The target is a CcdB family protein from an unclassified Mesorhizobium.

Target sequence: MARFDVYQGDGPNLLLLDIQHDTFDYLDTRLVVPLMPVKGSPPAVQRLYPVFEIGGRRMLMATPLMSAVSARQLKKPISSLSGHRDEIISAIDFLQQGH

Starting binder, a nanobody numbered sequentially along its chain: QVQLQESGGGLVQSGGSLRLSCAASRNDFFGLSSGWYRQAPGNQRELVASISAVGIKNYVDSVKGRFTISRDIAENTVYLQMNSLNPEDTAVYYCKGGLLYGDRAYDYWGKGTQVTVSS

In silico complex, binder last:
Amino acid sequence: MARFDVYQGDGPNLLLLDIQHDTFDYLDTRLVVPLMPVKGSPPAVQRLYPVFEIGGRRMLMATPLMSAVSARQLKKPISSLSGHRDEIISAIDFLQQGH
Amino acid sequence: QVQLQESGGGLVQSGGSLRLSCAASRNDFFGLSSGWYRQAPGNQRELVASISAVGIKNYVDSVKGRFTISRDIAENTVYLQMNSLNPEDTAVYYCKGGLLYGDRAYDYWGKGTQVTVSS
Repeated sequence: MARFDVYQGDGPNLLLLDIQHDTFDYLDTRLVVPLMPVKGSPPAVQRLYPVFEIGGRRMLMATPLMSAVSARQLKKPISSLSGHRDEIISAIDFLQQGH
Repeated sequence: QVQLQESGGGLVQSGGSLRLSCAASRNDFFGLSSGWYRQAPGNQRELVASISAVGIKNYVDSVKGRFTISRDIAENTVYLQMNSLNPEDTAVYYCKGGLLYGDRAYDYWGKGTQVTVSS
């Protein structure tokens, strides 16, 4: 597993974005953010809720809903958002720092 | 403006199964966390099962191994599969959903569906 890997979540249409630094791969938990299908208008604060295309689908990163999950829940990654590192980090920083 | 509607309740014999569904009236909201609660006559409403935004599931001890919560985020629908039912499971079952609309999160309750388990 690596930071910014994307995993299949529970049930159809939920993906999980791994945002935990690789230094902490030994922990029993991973910090993840749900990726959800874009429906209707996205939230107004777009920097906080970036949208990425994954497997031909537009997926919203629900940054405020980050949570720790058991590392055992994360199976084989289905893709990676490492190419969007700056935008992902910007969303997390915005949530945490307000700027 | 958003309603949650439960379905799938009814009368079932002990040992039987039911599948409850809860759907939001709109699908332009983003699903957060969801849960099933129940209330028997004379009791307080109690949590039965919950599922977090990232898919973490929790169950009250009395239903573990018998009930399974699941959801379809794209359809804003949450389910409760209820197996090996017994009379103590008799209650009105309510779904609760947290929904994201615009920049605000909202909590909504369904109106409830009766589940009756005969001995």

All structures and effects of sequence changes described here come from computational prediction, not measurement.

Step 1. In the binder's CDR1, F30 rests against target M36, P43 and L60. Does F30Y weaken the interaction with the target?

Result: No, the predicted interaction tightens. Y30 keeps target M36 and L60, trades P43 for V38 and K39, and hydrogen bonds to the K39 backbone. The added hydroxyl probably anchors a ring already suited to this hydrophobic patch. Binder I73 also gains contact with target M36. This variant becomes the template, the best design so far, on which further edits are made.

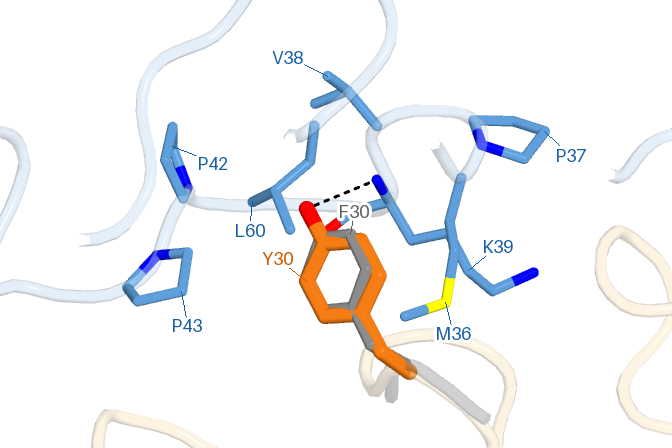
F30Y beside target M36, V38, K39 and L60, with the old side chain gray, the new one orange and target residues blue. Throughout, dashed lines are the polar contacts of just the one model drawn; the discussion ignores those that don't recur across predictions.

Step 2. Binder F29 in CDR1 grazes target K39, while D103 in CDR3 lies against target A44 and hydrogen bonds to its backbone. Is F29Y+D103Y expected to keep, gain or lose binding?

Result: It is expected to keep about the same binding, so the template stays. Y29 still grazes target K39, and Y103 leans on target V45, perhaps making up for the lost hydrogen bond.

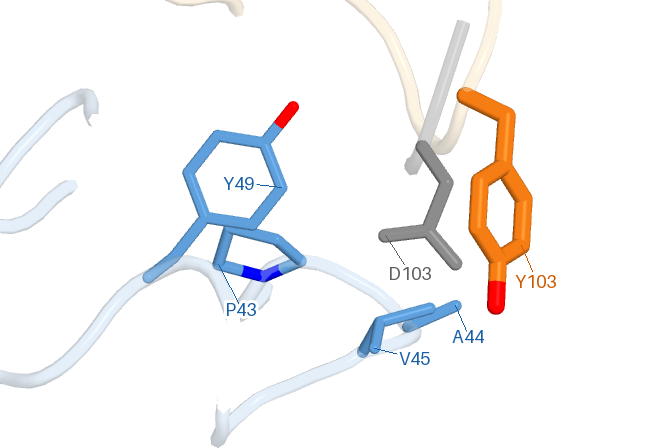
D103Y with target P43, A44, V45 and Y49.

Step 3. Binder L100 in CDR3 sits against target Y49, and F29 only brushes target K39. What is the binding outcome of F29D+L100I?

Result: A predicted reduction. D29 makes a backbone hydrogen bond to target K39, and I100 meets target L65 instead of Y49. Losing contact with that aromatic ring may matter, but the two edits cannot be separated.

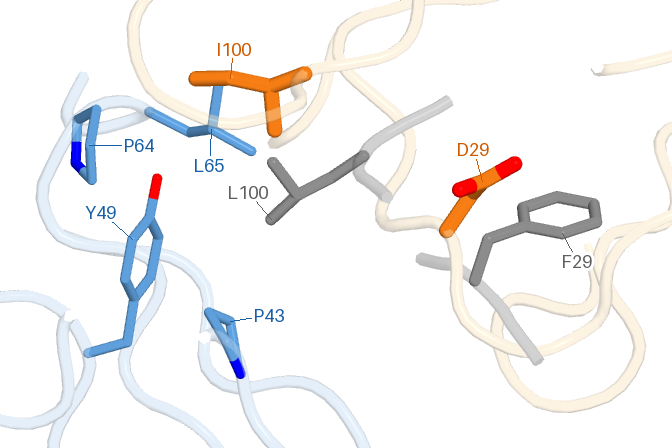
F29D+L100I with target P43, Y49, P64 and L65.

Step 4. Binder Y30 holds target M36, V38, K39 and L60, while its neighbor G31 skims M36. Is binding gained or reduced with Y30F+G31H?

Result: Reduced, in the prediction. F30 retains only target M36 and L60, and H31 adds no real contact. Removing the hydroxyl, and with it the backbone hydrogen bond, plausibly undoes the gain of step 1.

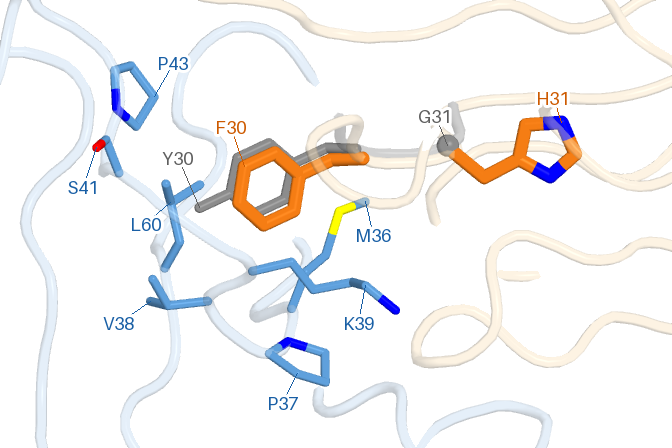
Y30F+G31H near target M36, V38, K39 and L60.

Step 5. In the binder's CDR2, A53 touches target L65 and K57 forms a salt bridge with target D10. Does A53M+K57R weaken the interaction?

Result: Yes, the modelled interaction is much weaker. R57 keeps the salt bridge, M53 adds target P34 and M36, and binder D28 reaches target S41. However, binder V54 loses target V32 and binder I56 loses target V69. The longer methionine may be pushing CDR2 out of place.

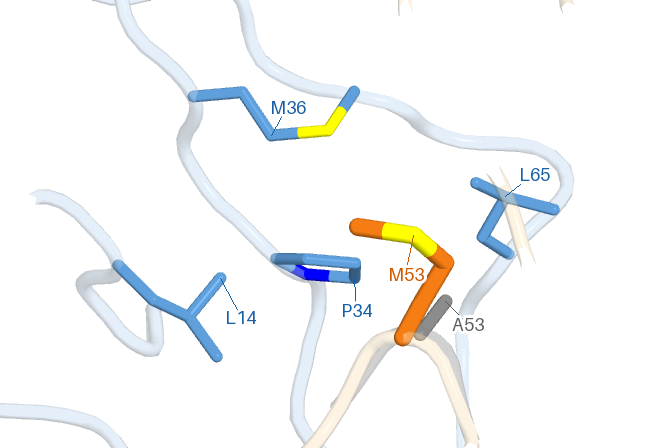
A53M among target L14, P34, M36 and L65.

Step 6. Binder V54 in CDR2 nestles among the target's strand residues L16, V32, P34, S67 and V69, and L100 contacts target Y49. Should V54F+L100V keep, gain or lose binding?

Result: It is predicted to lose heavily. No reliable binding arrangement emerges, so there are no new contacts to read. Phenylalanine may be too large for the space valine fills, though this pair alone cannot establish that.

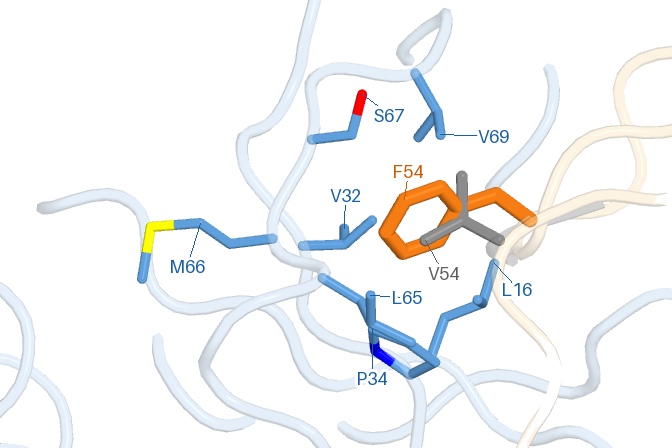
V54F with target L16, V32, P34, S67 and V69.

Step 7. Binder G55 in CDR2 lies just within reach of target D10 and L14. What is the binding outcome of G55T?

Result: A large predicted reduction. T55 presses against target D10 and hydrogen bonds to its backbone, yet binder Y30 loses target L60. The loop may need glycine's small size or backbone freedom, and an extra hydrogen bond appears not to compensate.

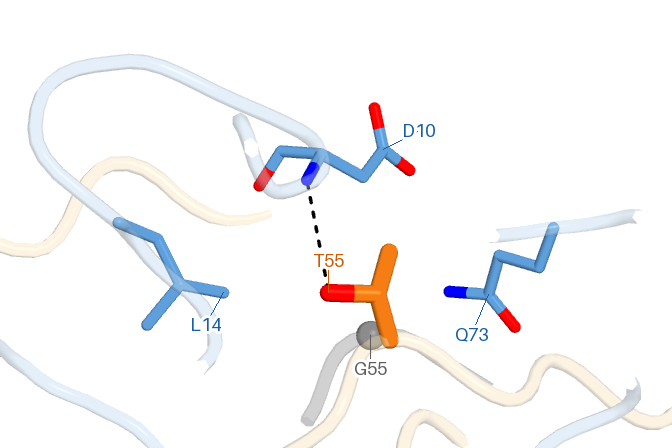
G55T beside target D10, L14 and Q73.

Step 8. The ring of binder Y30 spans target M36, V38, K39 and L60. Is binding gained or reduced with Y30V?

Result: Computed binding is reduced. V30 contacts only target M36, which binder I73 no longer touches. Valine is hydrophobic but seems too short to cover the patch, and its side chain cannot hydrogen bond.

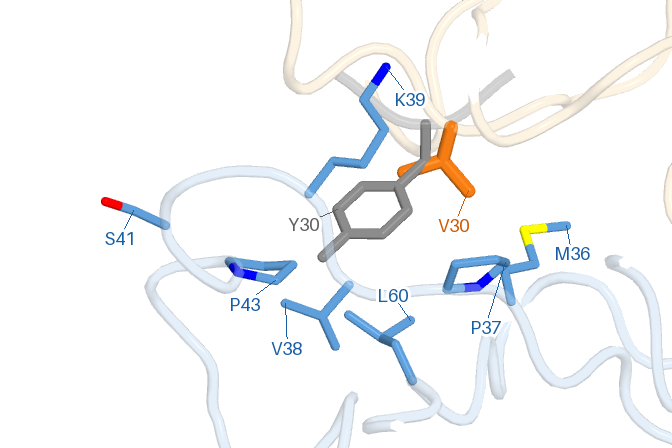
Y30V with target M36, V38, K39 and L60.

Step 9. Binder Y30 covers the patch around target M36, and V54 fills the one around target V32 and P34. Does Y30V+V54A weaken the interaction?

Result: Yes, it is predicted to weaken greatly. V30 again holds only target M36, A54 merely skims its surroundings, and binder D72 and A74 let go of target N13. The loss exceeds that of Y30V alone, suggesting that alanine underfills its site.

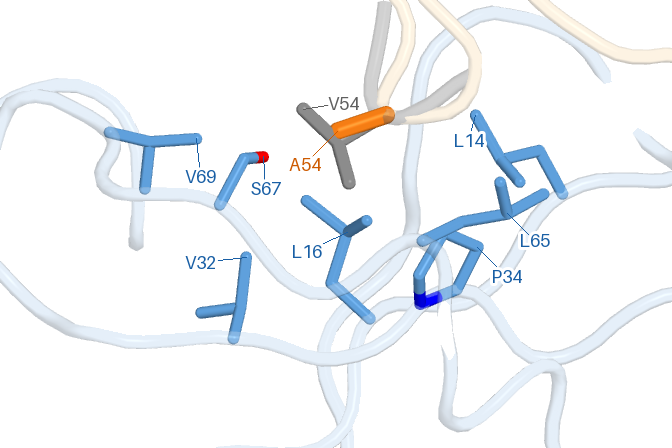
V54A amid target L14, L16, P34, S67 and V69.

Step 10. Binder F29 and, in CDR3, G102 make only glancing contact with target K39 and P43, respectively. Is F29L+G102L likely to keep, gain or lose binding?

Result: It is expected to lose binding. L29 forms a backbone hydrogen bond to target K39, while L102 finds no lasting partner. These contacts do not explain the loss.

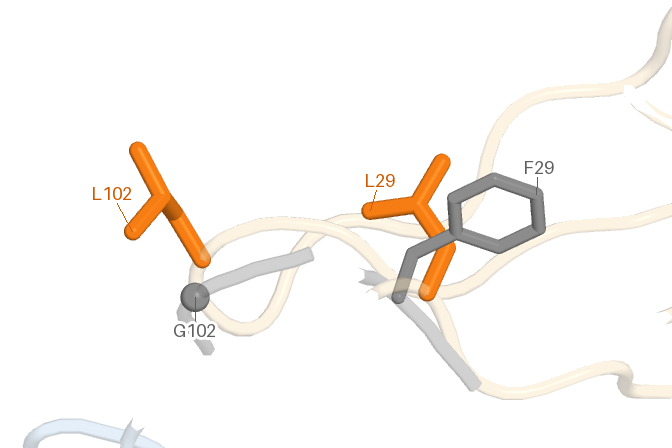
F29L+G102L, with no target residue near enough to draw.

Step 11. Binder V54 is surrounded by target L16, V32, P34, S67 and V69. What is the binding outcome of V54F alone?

Result: A large computed reduction, again with no dependable placement of the binder. This edit is thus enough to produce a loss like that of step 6, probably because the site cannot accommodate an aromatic ring.

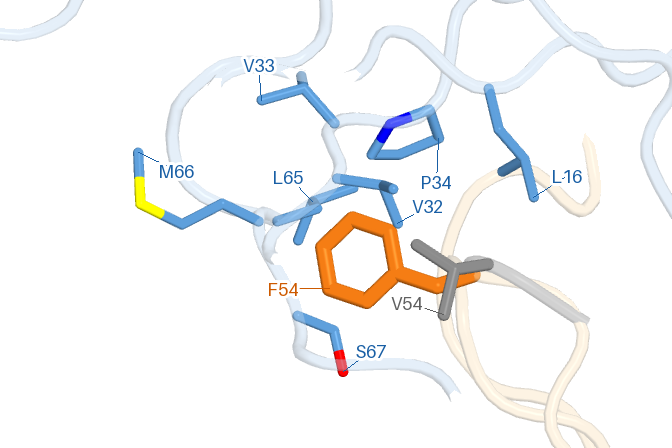
V54F laid onto the template's pose, with target L16, V32, P34 and S67.

Step 12. Binder Y30 hydrogen bonds to the backbone of target K39, and L100 rests on target Y49. Is binding gained or reduced with Y30F+L100F?

Result: Sharply reduced, by prediction. F30 scarcely reaches target M36, and F100 lies on target L65 instead of Y49. Disturbing CDR1 and CDR3 together may account for the size of the loss.

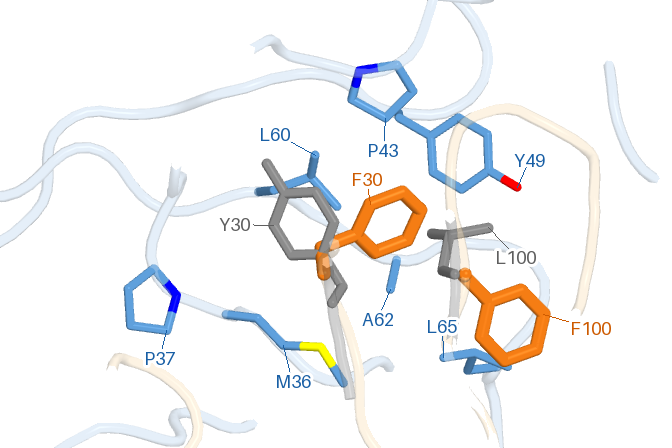
Y30F+L100F with target M36, Y49, L60 and L65.

Step 13. Binder N58 in CDR2 has no consistent target contact, whereas Y30 engages target M36, V38, K39 and L60. Does Y30F+N58K weaken the interaction?

Result: Yes, it weakens the modelled interaction. Neither F30 nor K58 holds the target steadily. The missing hydroxyl is the likelier cause, given step 1, although N58K may contribute.

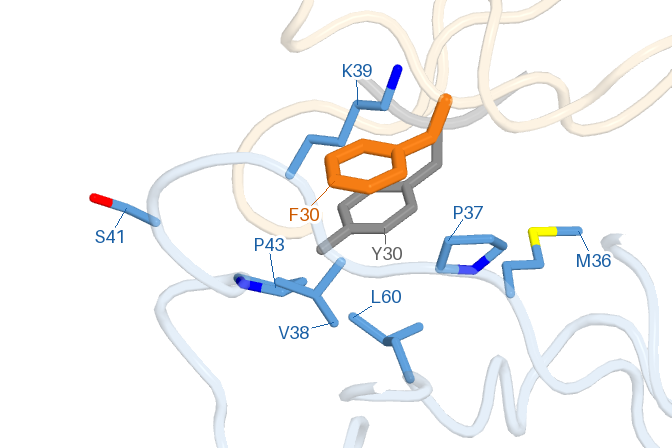
Y30F near target M36, V38, K39 and L60.

Step 14. Binder K57 pairs its charge with target D10, and G102 brushes target P43. Should K57H+G102Y keep, gain or lose binding?

Result: A large loss is expected. H57 hydrogen bonds to target D10 in place of the salt bridge, and Y102 only grazes target S41, P42 and A44. Either the lost charge pairing or the replacement of a flexible glycine could be responsible.

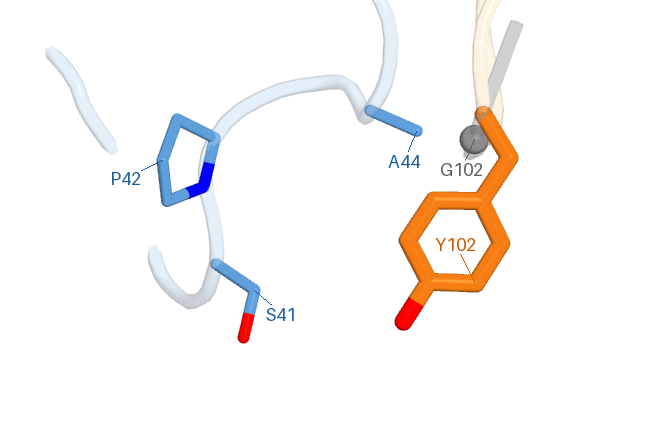
G102Y beside target S41, P42 and A44.

Step 15. Binder Y30 lies on the hydrophobic target residues M36, V38 and L60 and bonds to the K39 backbone. What is the binding outcome of Y30E?

Result: A reduction in predicted binding. E30 makes only faint contact with target K39, despite their opposite charges. A carboxylate is presumably a poor substitute for a ring on this largely nonpolar surface.

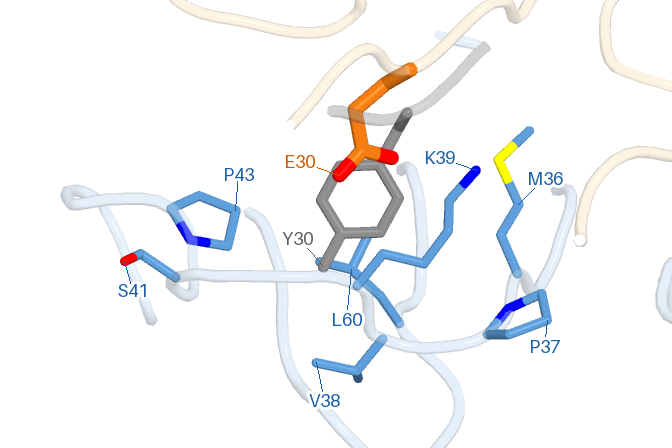
Y30E with target M36, V38, K39 and L60.

Step 16. Binder F29 skims target K39, while Y30 grips that residue along with target M36, V38 and L60. Is binding gained or reduced with F29Y+Y30V?

Result: Reduced, as modelled. V30 keeps only target M36, and Y29 stays at the margin by target K39. A tyrosine next door apparently cannot stand in for the one at position 30.

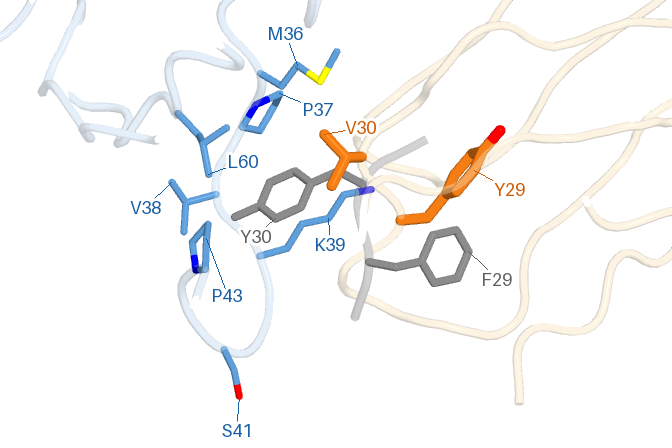
F29Y+Y30V near target M36, V38, K39 and L60.

Step 17. The template still carries only F30Y, and its CDR3 residue L99 makes no persistent contact with the target. Does L99F weaken the interaction?

Result: No, the predicted interaction tightens, and L99F joins the template. F99 has no steady target partner either, but binder D28 now touches target G40 and forms a backbone-to-backbone hydrogen bond with target S41. The effect is probably indirect, perhaps through the way CDR3 supports CDR1.

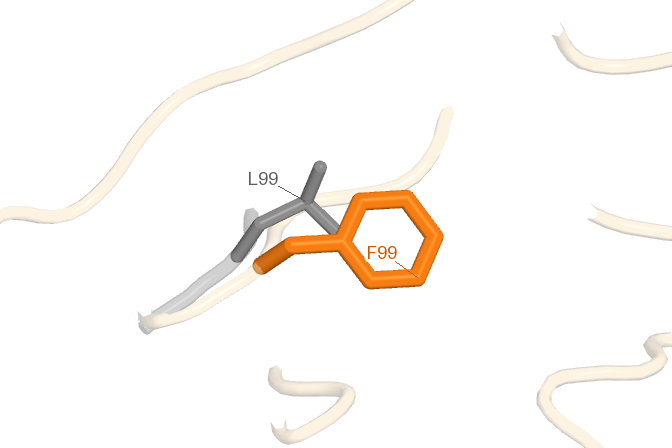
L99F, with no target residue close enough to show.

Step 18. Binder L32 in CDR1 contacts target L65, and V54 sits among target L16, V32, P34, S67 and V69. Is L32Y+V54T expected to keep, gain or lose binding?

Result: It is expected to gain binding, and both edits enter the template. Y32 stays on target L65. T54 keeps target L16, V32 and P34, gives up V69 and hydrogen bonds to S67. Target D10 switches its salt bridge from binder K57 to framework R71 and gains contact with binder I51. Threonine plausibly fits because it has valine's shape plus a hydroxyl, but neither edit is tested alone.

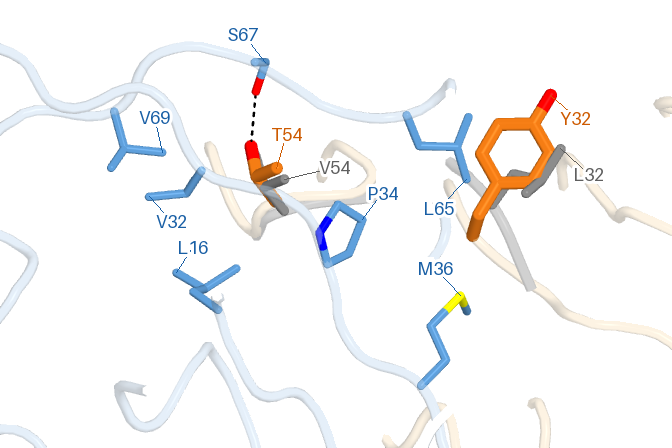
L32Y+V54T with target L16, V32, P34, L65 and S67.

The best design overall carries F30Y+L32Y+V54T+L99F and is predicted to bind far better than the start, with a confidently modelled interface.

Final sequence: QVQLQESGGGLVQSGGSLRLSCAASRNDFYGYSSGWYRQAPGNQRELVASISATGIKNYVDSVKGRFTISRDIAENTVYLQMNSLNPEDTAVYYCKGGFLYGDRAYDYWGKGTQVTVSS

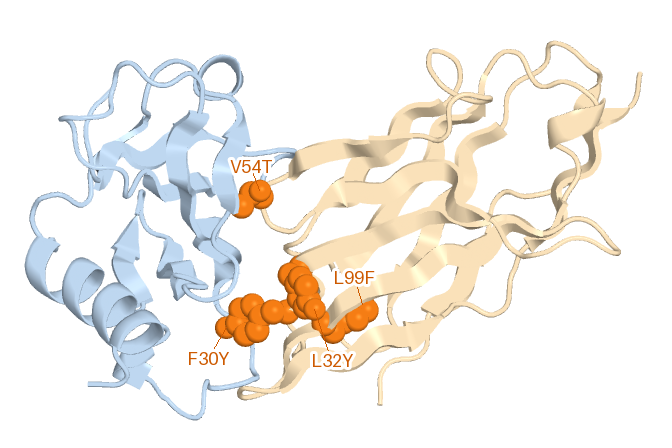
The whole final complex, with the target pale blue, the binder pale orange and side chains that differ from the start as orange spheres.

Against this target, the predictions favor two main anchors. One is tyrosine at binder position 30, whose ring covers target M36, V38 and L60 and which hydrogen bonds to the K39 backbone; phenylalanine, valine and glutamate all do worse. The other is a small branched side chain at position 54 against target L16, V32 and P34: valine, or threonine bonding to target S67, which is seen only together with binder Y32.

Around these anchors, binder Y32 and A53 cover target L65, I56 meets target V69, and R71 offers a positive charge to target D10. Binder framework residues 72 to 74 and 76 engage the target loops around N13 and K39, while D103 bonds to the backbone of target A44 and V45. Phenylalanine is favored at binder position 99 even without steady target contact.

The predictions argue against a bulky ring at binder position 54 and against threonine in place of G55. With less certainty, since these edits come only in pairs, they also favor keeping A53 small, position 54 larger than alanine, and L100 and G102 unchanged.